Scientist: Our target is a bacterial Ig-like domain-containing protein from Bacillota: MNDFEGVSMSVVEESISKTGVTVVIENDSEKEMEYGESYALEKKINGRWYKVPIILKGNHGFEAIAYTVPPSSAVEWKTSWNGLYGTLKNGEYRIVKDVMDFREAGDYDKYNLAAEFEINE

The starting binder is a nanobody: QVQLQESGGGLVQAGDSLRLSCAASGRTFSIKPMGWFRQAPGKEREFVAGILLRIGFTHYADFVKGRFTISRDNVKNTVYLQMNSLKPEDTAVYYCAAHLGLTLSRNPEYWDYWGQGTQVTVSS

In silico complex, binder last:
Amino acid sequence: MNDFEGVSMSVVEESISKTGVTVVIENDSEKEMEYGESYALEKKINGRWYKVPIILKGNHGFEAIAYTVPPSSAVEWKTSWNGLYGTLKNGEYRIVKDVMDFREAGDYDKYNLAAEFEINE
Amino acid sequence: QVQLQESGGGLVQAGDSLRLSCAASGRTFSIKPMGWFRQAPGKEREFVAGILLRIGFTHYADFVKGRFTISRDNVKNTVYLQMNSLKPEDTAVYYCAAHLGLTLSRNPEYWDYWGQGTQVTVSS
């Protein structure tokens, strides 16, 4: 978790809501980084992280689209999870996002970024 | 199309402050980051500061070291560069830049639109 050296993700504090957040991904590495639309939410319960249950039935998936964050760059990424996870309750959460050092099909390294936030509305 | 117009350049003494403005016009709803670059004679254009307009996230070159502050006024489609504690090495033409993608990059090749530049001269 947070295992891509020089790459970090943080939550934009004023964007926090029960239905979504905006994050900023900063790439201070020398590698080109790729990410897509996929993410997961986890909730902290008694000091441990648990996956937030998906409430959506039927057609669930993320668009198969990739974005590039060059070295020495930052990007904002916004998500609204109300259709996937519903309206979250107050608590401590983290958003988890896959990122890749993609070189070609079958030749990439996969990493995970996480950013913690609190809902206390 | 997007047009950028810088203003606020001039001649100042070392230690002085100066505020640059960049007004955007045209199809401004598509702009995501705006920023400032500078170019001294005989040198390459280099990143100074950038901002993601929607969320206010800022990014600075290392040489800024807290002396410069980028800010925005989304109602006026304008960004500002407040430059404090100016040094002779800050002497350059300062360019405003804008980009339609979500990436705020220090690399000038990632920026789509550029202003004409405003001269800042800092005497010792």

Where does it sit?

Colleague: On a patch of strands and loops. Numbering each chain sequentially, the binder's CDR2 puts Arg54 against target Thr22 and Glu76, with Ile55 and Phe57 packing nearby. Its CDR3 runs along target Pro70 to Glu76, pairing backbone to backbone with Ser72 and Ala74. Every structure and effect here comes from a prediction rather than a measurement.

Scientist: In the first trial, is binding preserved with R54K and L104F?

Colleague: No, it's predicted to fall sharply. Originally, binder Arg54 hydrogen-bonds to target Thr22 and forms a salt bridge with Glu76, while binder Leu104 pairs with target Ala74's backbone. The variant has no reliable placement, and neither mutation can be blamed individually.

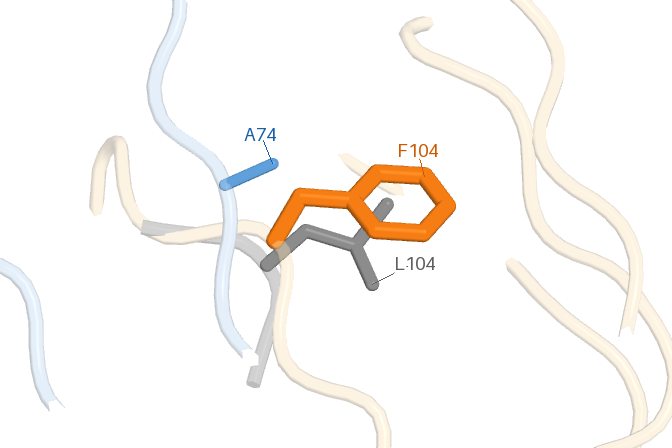
L104F beside target Ala74, with the old side chain gray, the new one orange and the target blue. Dashes in these pictures mark polar contacts in a single prediction; the text goes by what most predictions agree on, which may be fewer bonds.

Scientist: Following L100D, how does the binder compare with the starting design?

Colleague: It's predicted to bind comparably. Neither leucine nor aspartate keeps hold of the target here, and the starting design remains the current lead.

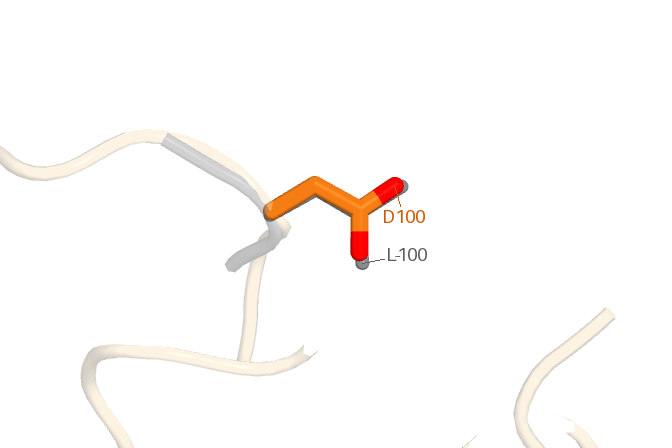
L100D, with no target residue close enough to draw.

Scientist: Does I55L help or hurt?

Colleague: It hurts predicted binding badly. Binder Ile55 rests against target Val12 and Glu76, whereas the leucine variant can't be placed with confidence. Both side chains are hydrophobic and equal in size, so isoleucine's branching near the backbone may matter.

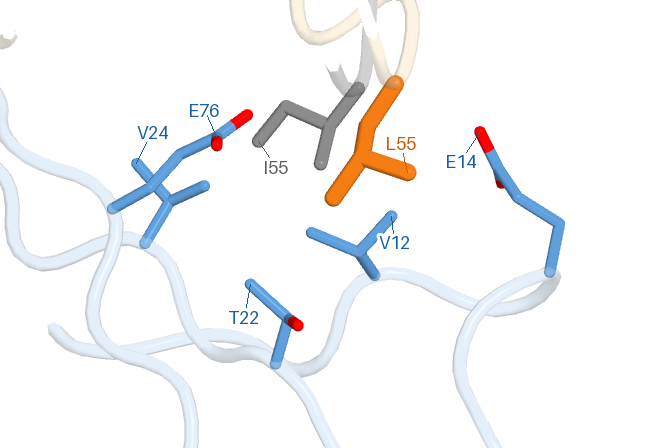
I55L among target Val12, Glu14, Thr22, Val24 and Glu76.

Scientist: Does H99D strengthen or weaken the complex?

Colleague: It strengthens the modelled complex greatly, and this variant becomes the current lead. Contacts don't explain why, since neither residue steadily touches the target. Aspartate at the base of CDR3 might favor a useful loop shape.

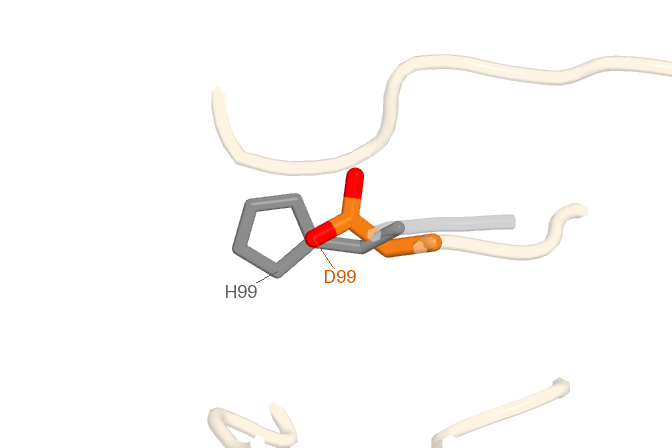
H99D, with no target residue in drawing range.

Scientist: Characterise the effect of L100D, G101K and E109G on binding.

Colleague: Favorable: predicted binding improves, and all three carry forward. None of these CDR3 positions engages the target consistently, before or after, so the effect may come through loop charge or flexibility. L100D alone was neutral earlier, but the contributions here can't be separated.

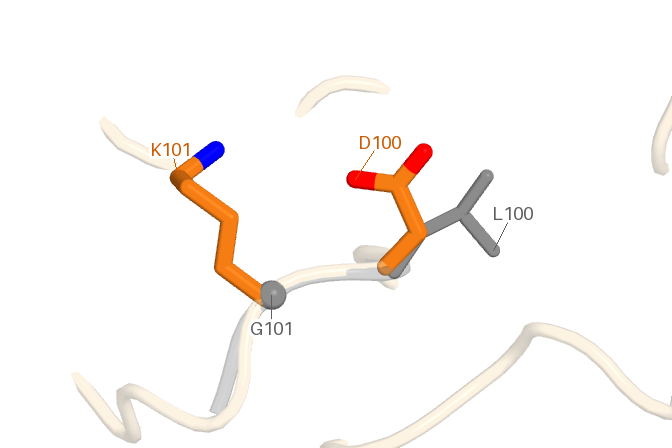
L100D and G101K, with no target residue near enough to show.

Scientist: Is binding preserved in the L102T, Y110E variant?

Colleague: No, it's predicted to be reduced. In the current lead, binder Leu102 lies against target Glu76 and bonds to its backbone, and threonine does likewise. Binder Tyr110 leans on target Pro70, which glutamate only grazes. Losing that ring-to-proline packing is a plausible cause, though it isn't isolated.

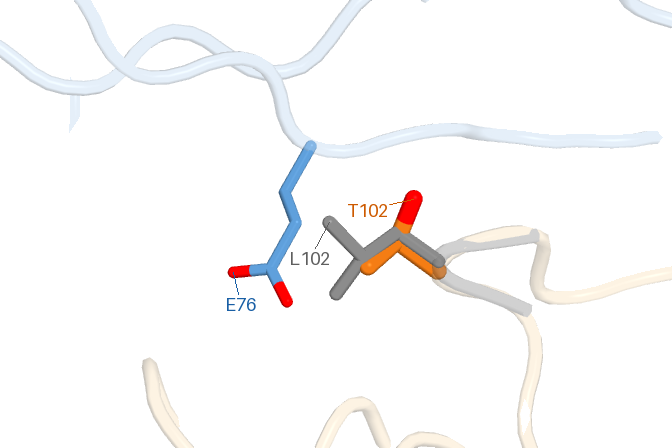
L102T beside target Glu76.

Scientist: Following S105N and R106H, how does the binder compare with the current lead?

Colleague: It's expected to bind far worse. Binder Ser105's hydrogen bond to target Ser73 gives way to simple packing. Histidine retains binder Arg106's backbone pairing with target Ser72, but loses its side-chain hydrogen bond there and its salt bridge to target Asp28. Binder His59 picks up a hydrogen bond to Asp28, and binder Arg54 no longer sits near target Lys78's like charge, but apparently neither compensates.

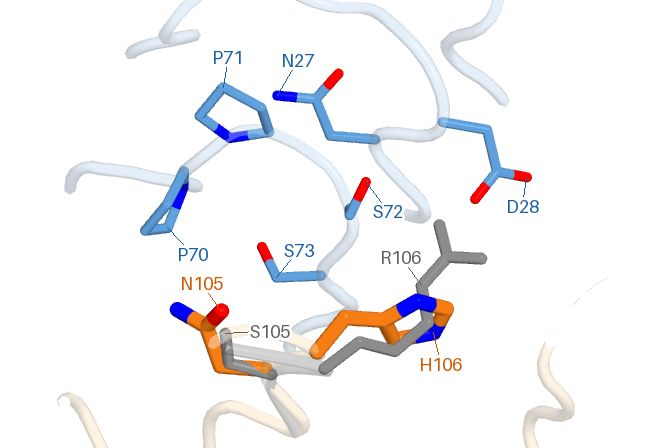
R106H and S105N near target Asp28, Ser72 and Ser73.

Scientist: Do S30I, L102Y and W111Y help or hurt?

Colleague: Together they hurt predicted binding. Binder positions 30 and 111 make no lasting target contact either way, and Tyr102 keeps leucine's contacts with target Glu76. However, binder Arg106's side chain loses its hydrogen bond to target Ser72's backbone, suggesting a shift in the loop.

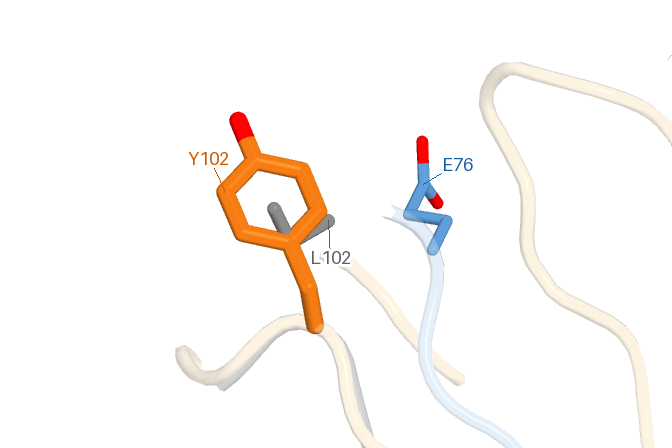
L102Y next to target Glu76.

Scientist: Do L52F, T103Y and Y110Q strengthen or weaken the complex?

Colleague: They weaken it, by the prediction. Binder Phe52 reaches target Ala74, Val75 and Glu76, where leucine only brushed Glu76. Binder position 103 trades target Val75 for Pro70 and Ser73, while position 110 nearly lets go of Pro70. Elsewhere, binder Phe57 loses target Glu26 and Ala74, and binder Leu102 loses its backbone bond. The added bulk may displace its neighbors.

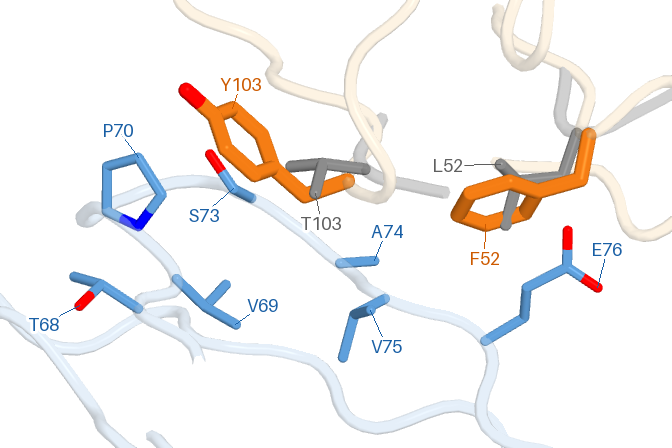
T103Y and L52F along target Pro70 and Ser73 through Glu76.

Scientist: Characterise the effect of F57V, L102F and L104K.

Colleague: Very unfavorable: predicted binding suffers, and no trustworthy arrangement emerges. In the current lead, binder Phe57 covers target Val24, Glu26 and Ala74, while both leucines pair with the target's backbone. Valine may be too small for that patch, but this trial can't single it out.

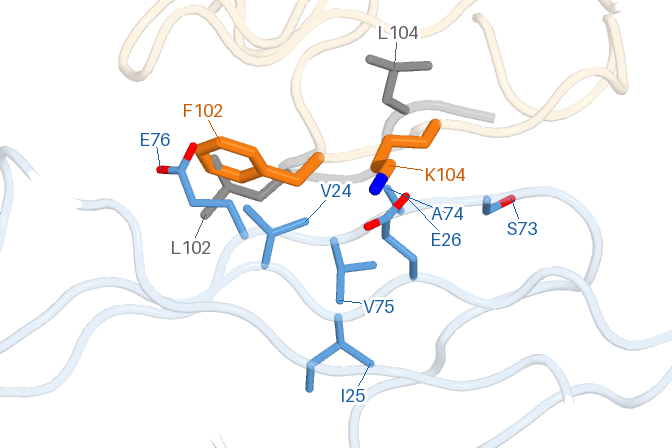
L102F and L104K laid onto the earlier design's pose, near target Val24, Glu26, Ala74 and Glu76.

Scientist: Is binding preserved with L52I, S105N and R106E?

Colleague: No, it's predicted to drop steeply, leaving the new contacts uncertain. Binder Leu52 hardly touches the target, but Ser105 and Arg106 supply polar bonds. Glutamate at 106 would face the negative charge of target Asp28, so repulsion may contribute.

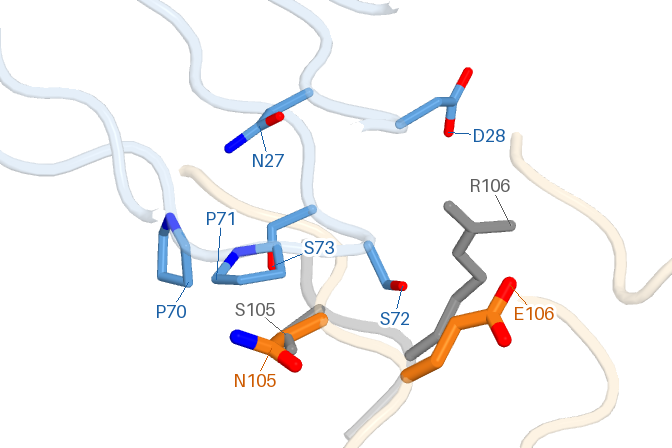
R106E and S105N laid onto the earlier design's pose, near target Asp28, Ser72 and Ser73.

Scientist: Following P33A and F57W, how does the binder compare with the current lead?

Colleague: It's predicted to bind better, and both mutations are kept. Binder Trp57 covers target Val24, Glu26 and Ala74 as phenylalanine did, and binder Ile55 now also reaches target Thr22. Binder position 33, in CDR1, has no stable target contact in either form. The larger ring may fit better, or removing proline may let the loops settle.

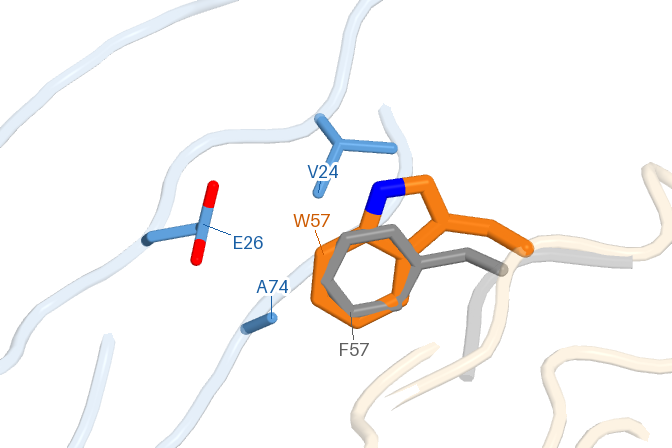
F57W against target Val24, Glu26 and Ala74.

Scientist: Do L52G, L104D and R106W help or hurt?

Colleague: They hurt severely in the prediction, which gives no dependable pose. Tryptophan can't reproduce binder Arg106's salt bridge to target Asp28, aspartate adds charge where binder Leu104 pairs with target Ala74, and glycine could loosen CDR2. Any of these might contribute.

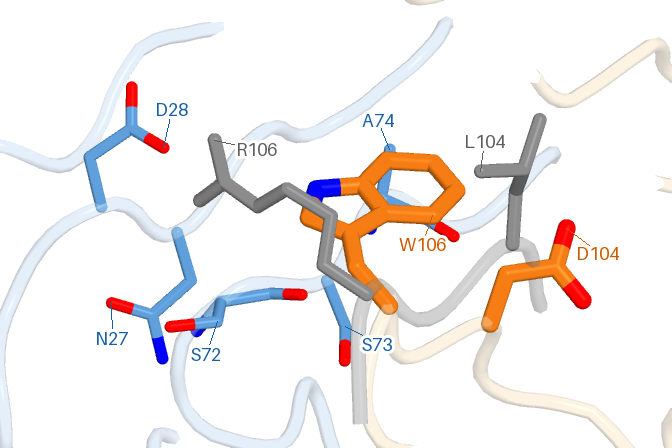
R106W and L104D laid onto the earlier design's pose, near target Asp28, Ser72 and Ala74.

Scientist: Do L102S, N107H and Y110F strengthen or weaken the complex?

Colleague: They weaken the modelled complex. Binder Ser102 keeps leucine's contacts with target Glu76 and adds a hydrogen bond. Binder His107 skims target Pro71 as well as Ser72, which asparagine already brushed, and binder Phe110 still meets target Pro70. These contacts don't account for the decline.

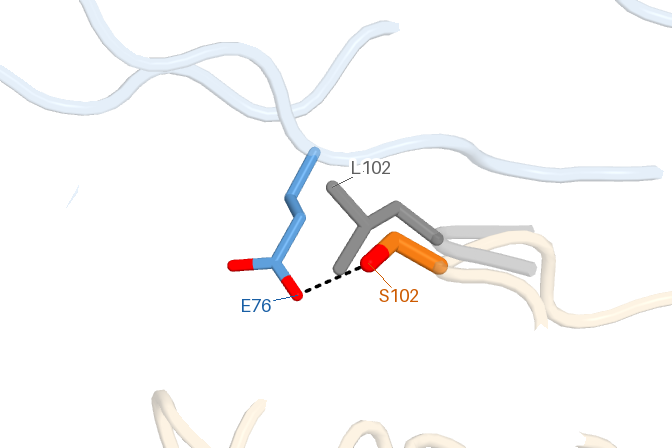
L102S beside target Glu76.

Scientist: Characterise the effect of S105N alone.

Colleague: Unfavorable: computed binding suffers. Asparagine touches target Ser73 but loses serine's hydrogen bond to it, bonding instead to target Pro71's backbone. Binder Ile55 also loses target Thr22, and binder Thr103 loses target Pro70. The longer side chain may nudge the binder out of position.

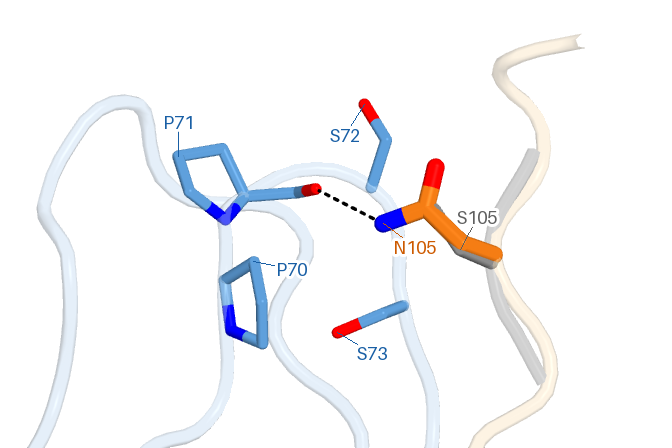
S105N near target Pro70, Pro71, Ser72 and Ser73.

Scientist: Is binding preserved in the R106K variant?

Colleague: No, it's predicted to be reduced. Lysine retains the packing and backbone pairing with target Ser72, but loses the side-chain bond to that backbone and the salt bridge to target Asp28. Positive charge alone seems insufficient, probably because arginine's longer, forked side chain can reach both partners.

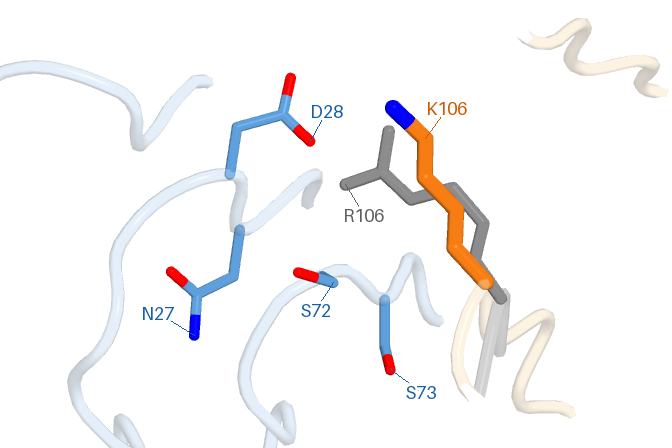
R106K near target Asn27, Asp28, Ser72 and Ser73.

Scientist: Which design comes out best overall?

Colleague: The one carrying P33A, F57W, H99D, L100D, G101K and E109G. Its interface is confidently modelled, and it's predicted to bind far better than the start: QVQLQESGGGLVQAGDSLRLSCAASGRTFSIKAMGWFRQAPGKEREFVAGILLRIGWTHYADFVKGRFTISRDNVKNTVYLQMNSLKPEDTAVYYCAADDKLTLSRNPGYWDYWGQGTQVTVSS

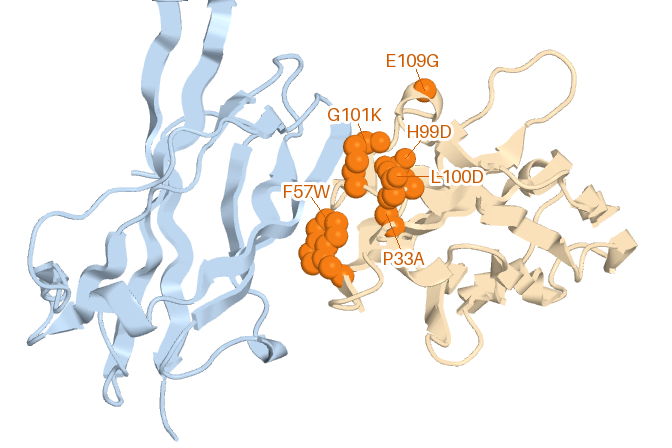
The whole final complex, with the target pale blue, the binder pale orange and side chains that differ from the start as orange spheres.

Scientist: What does this target want from a binder?

Colleague: The predictions favor a CDR3 whose backbone at 102, 104 and 106 pairs with target Glu76, Ala74 and Ser72. Single mutations support a small hydrogen-bonding serine at binder 105 for target Ser73, arginine at 106 for target Asp28, and branched, hydrophobic isoleucine at 55 by target Val12.

With less certainty, since these changed in groups, they favor binder Arg54 opposite target Glu76, a large aromatic at 57, leucines at 102 and 104, and Tyr110 against target Pro70. Residues without steady contact matter too, especially binder Asp99.

They argue against assuming that conservative swaps such as I55L or R106K are safe, adding bulk at binder 52 and 103 together, or gaining new contacts at the expense of the backbone pairing.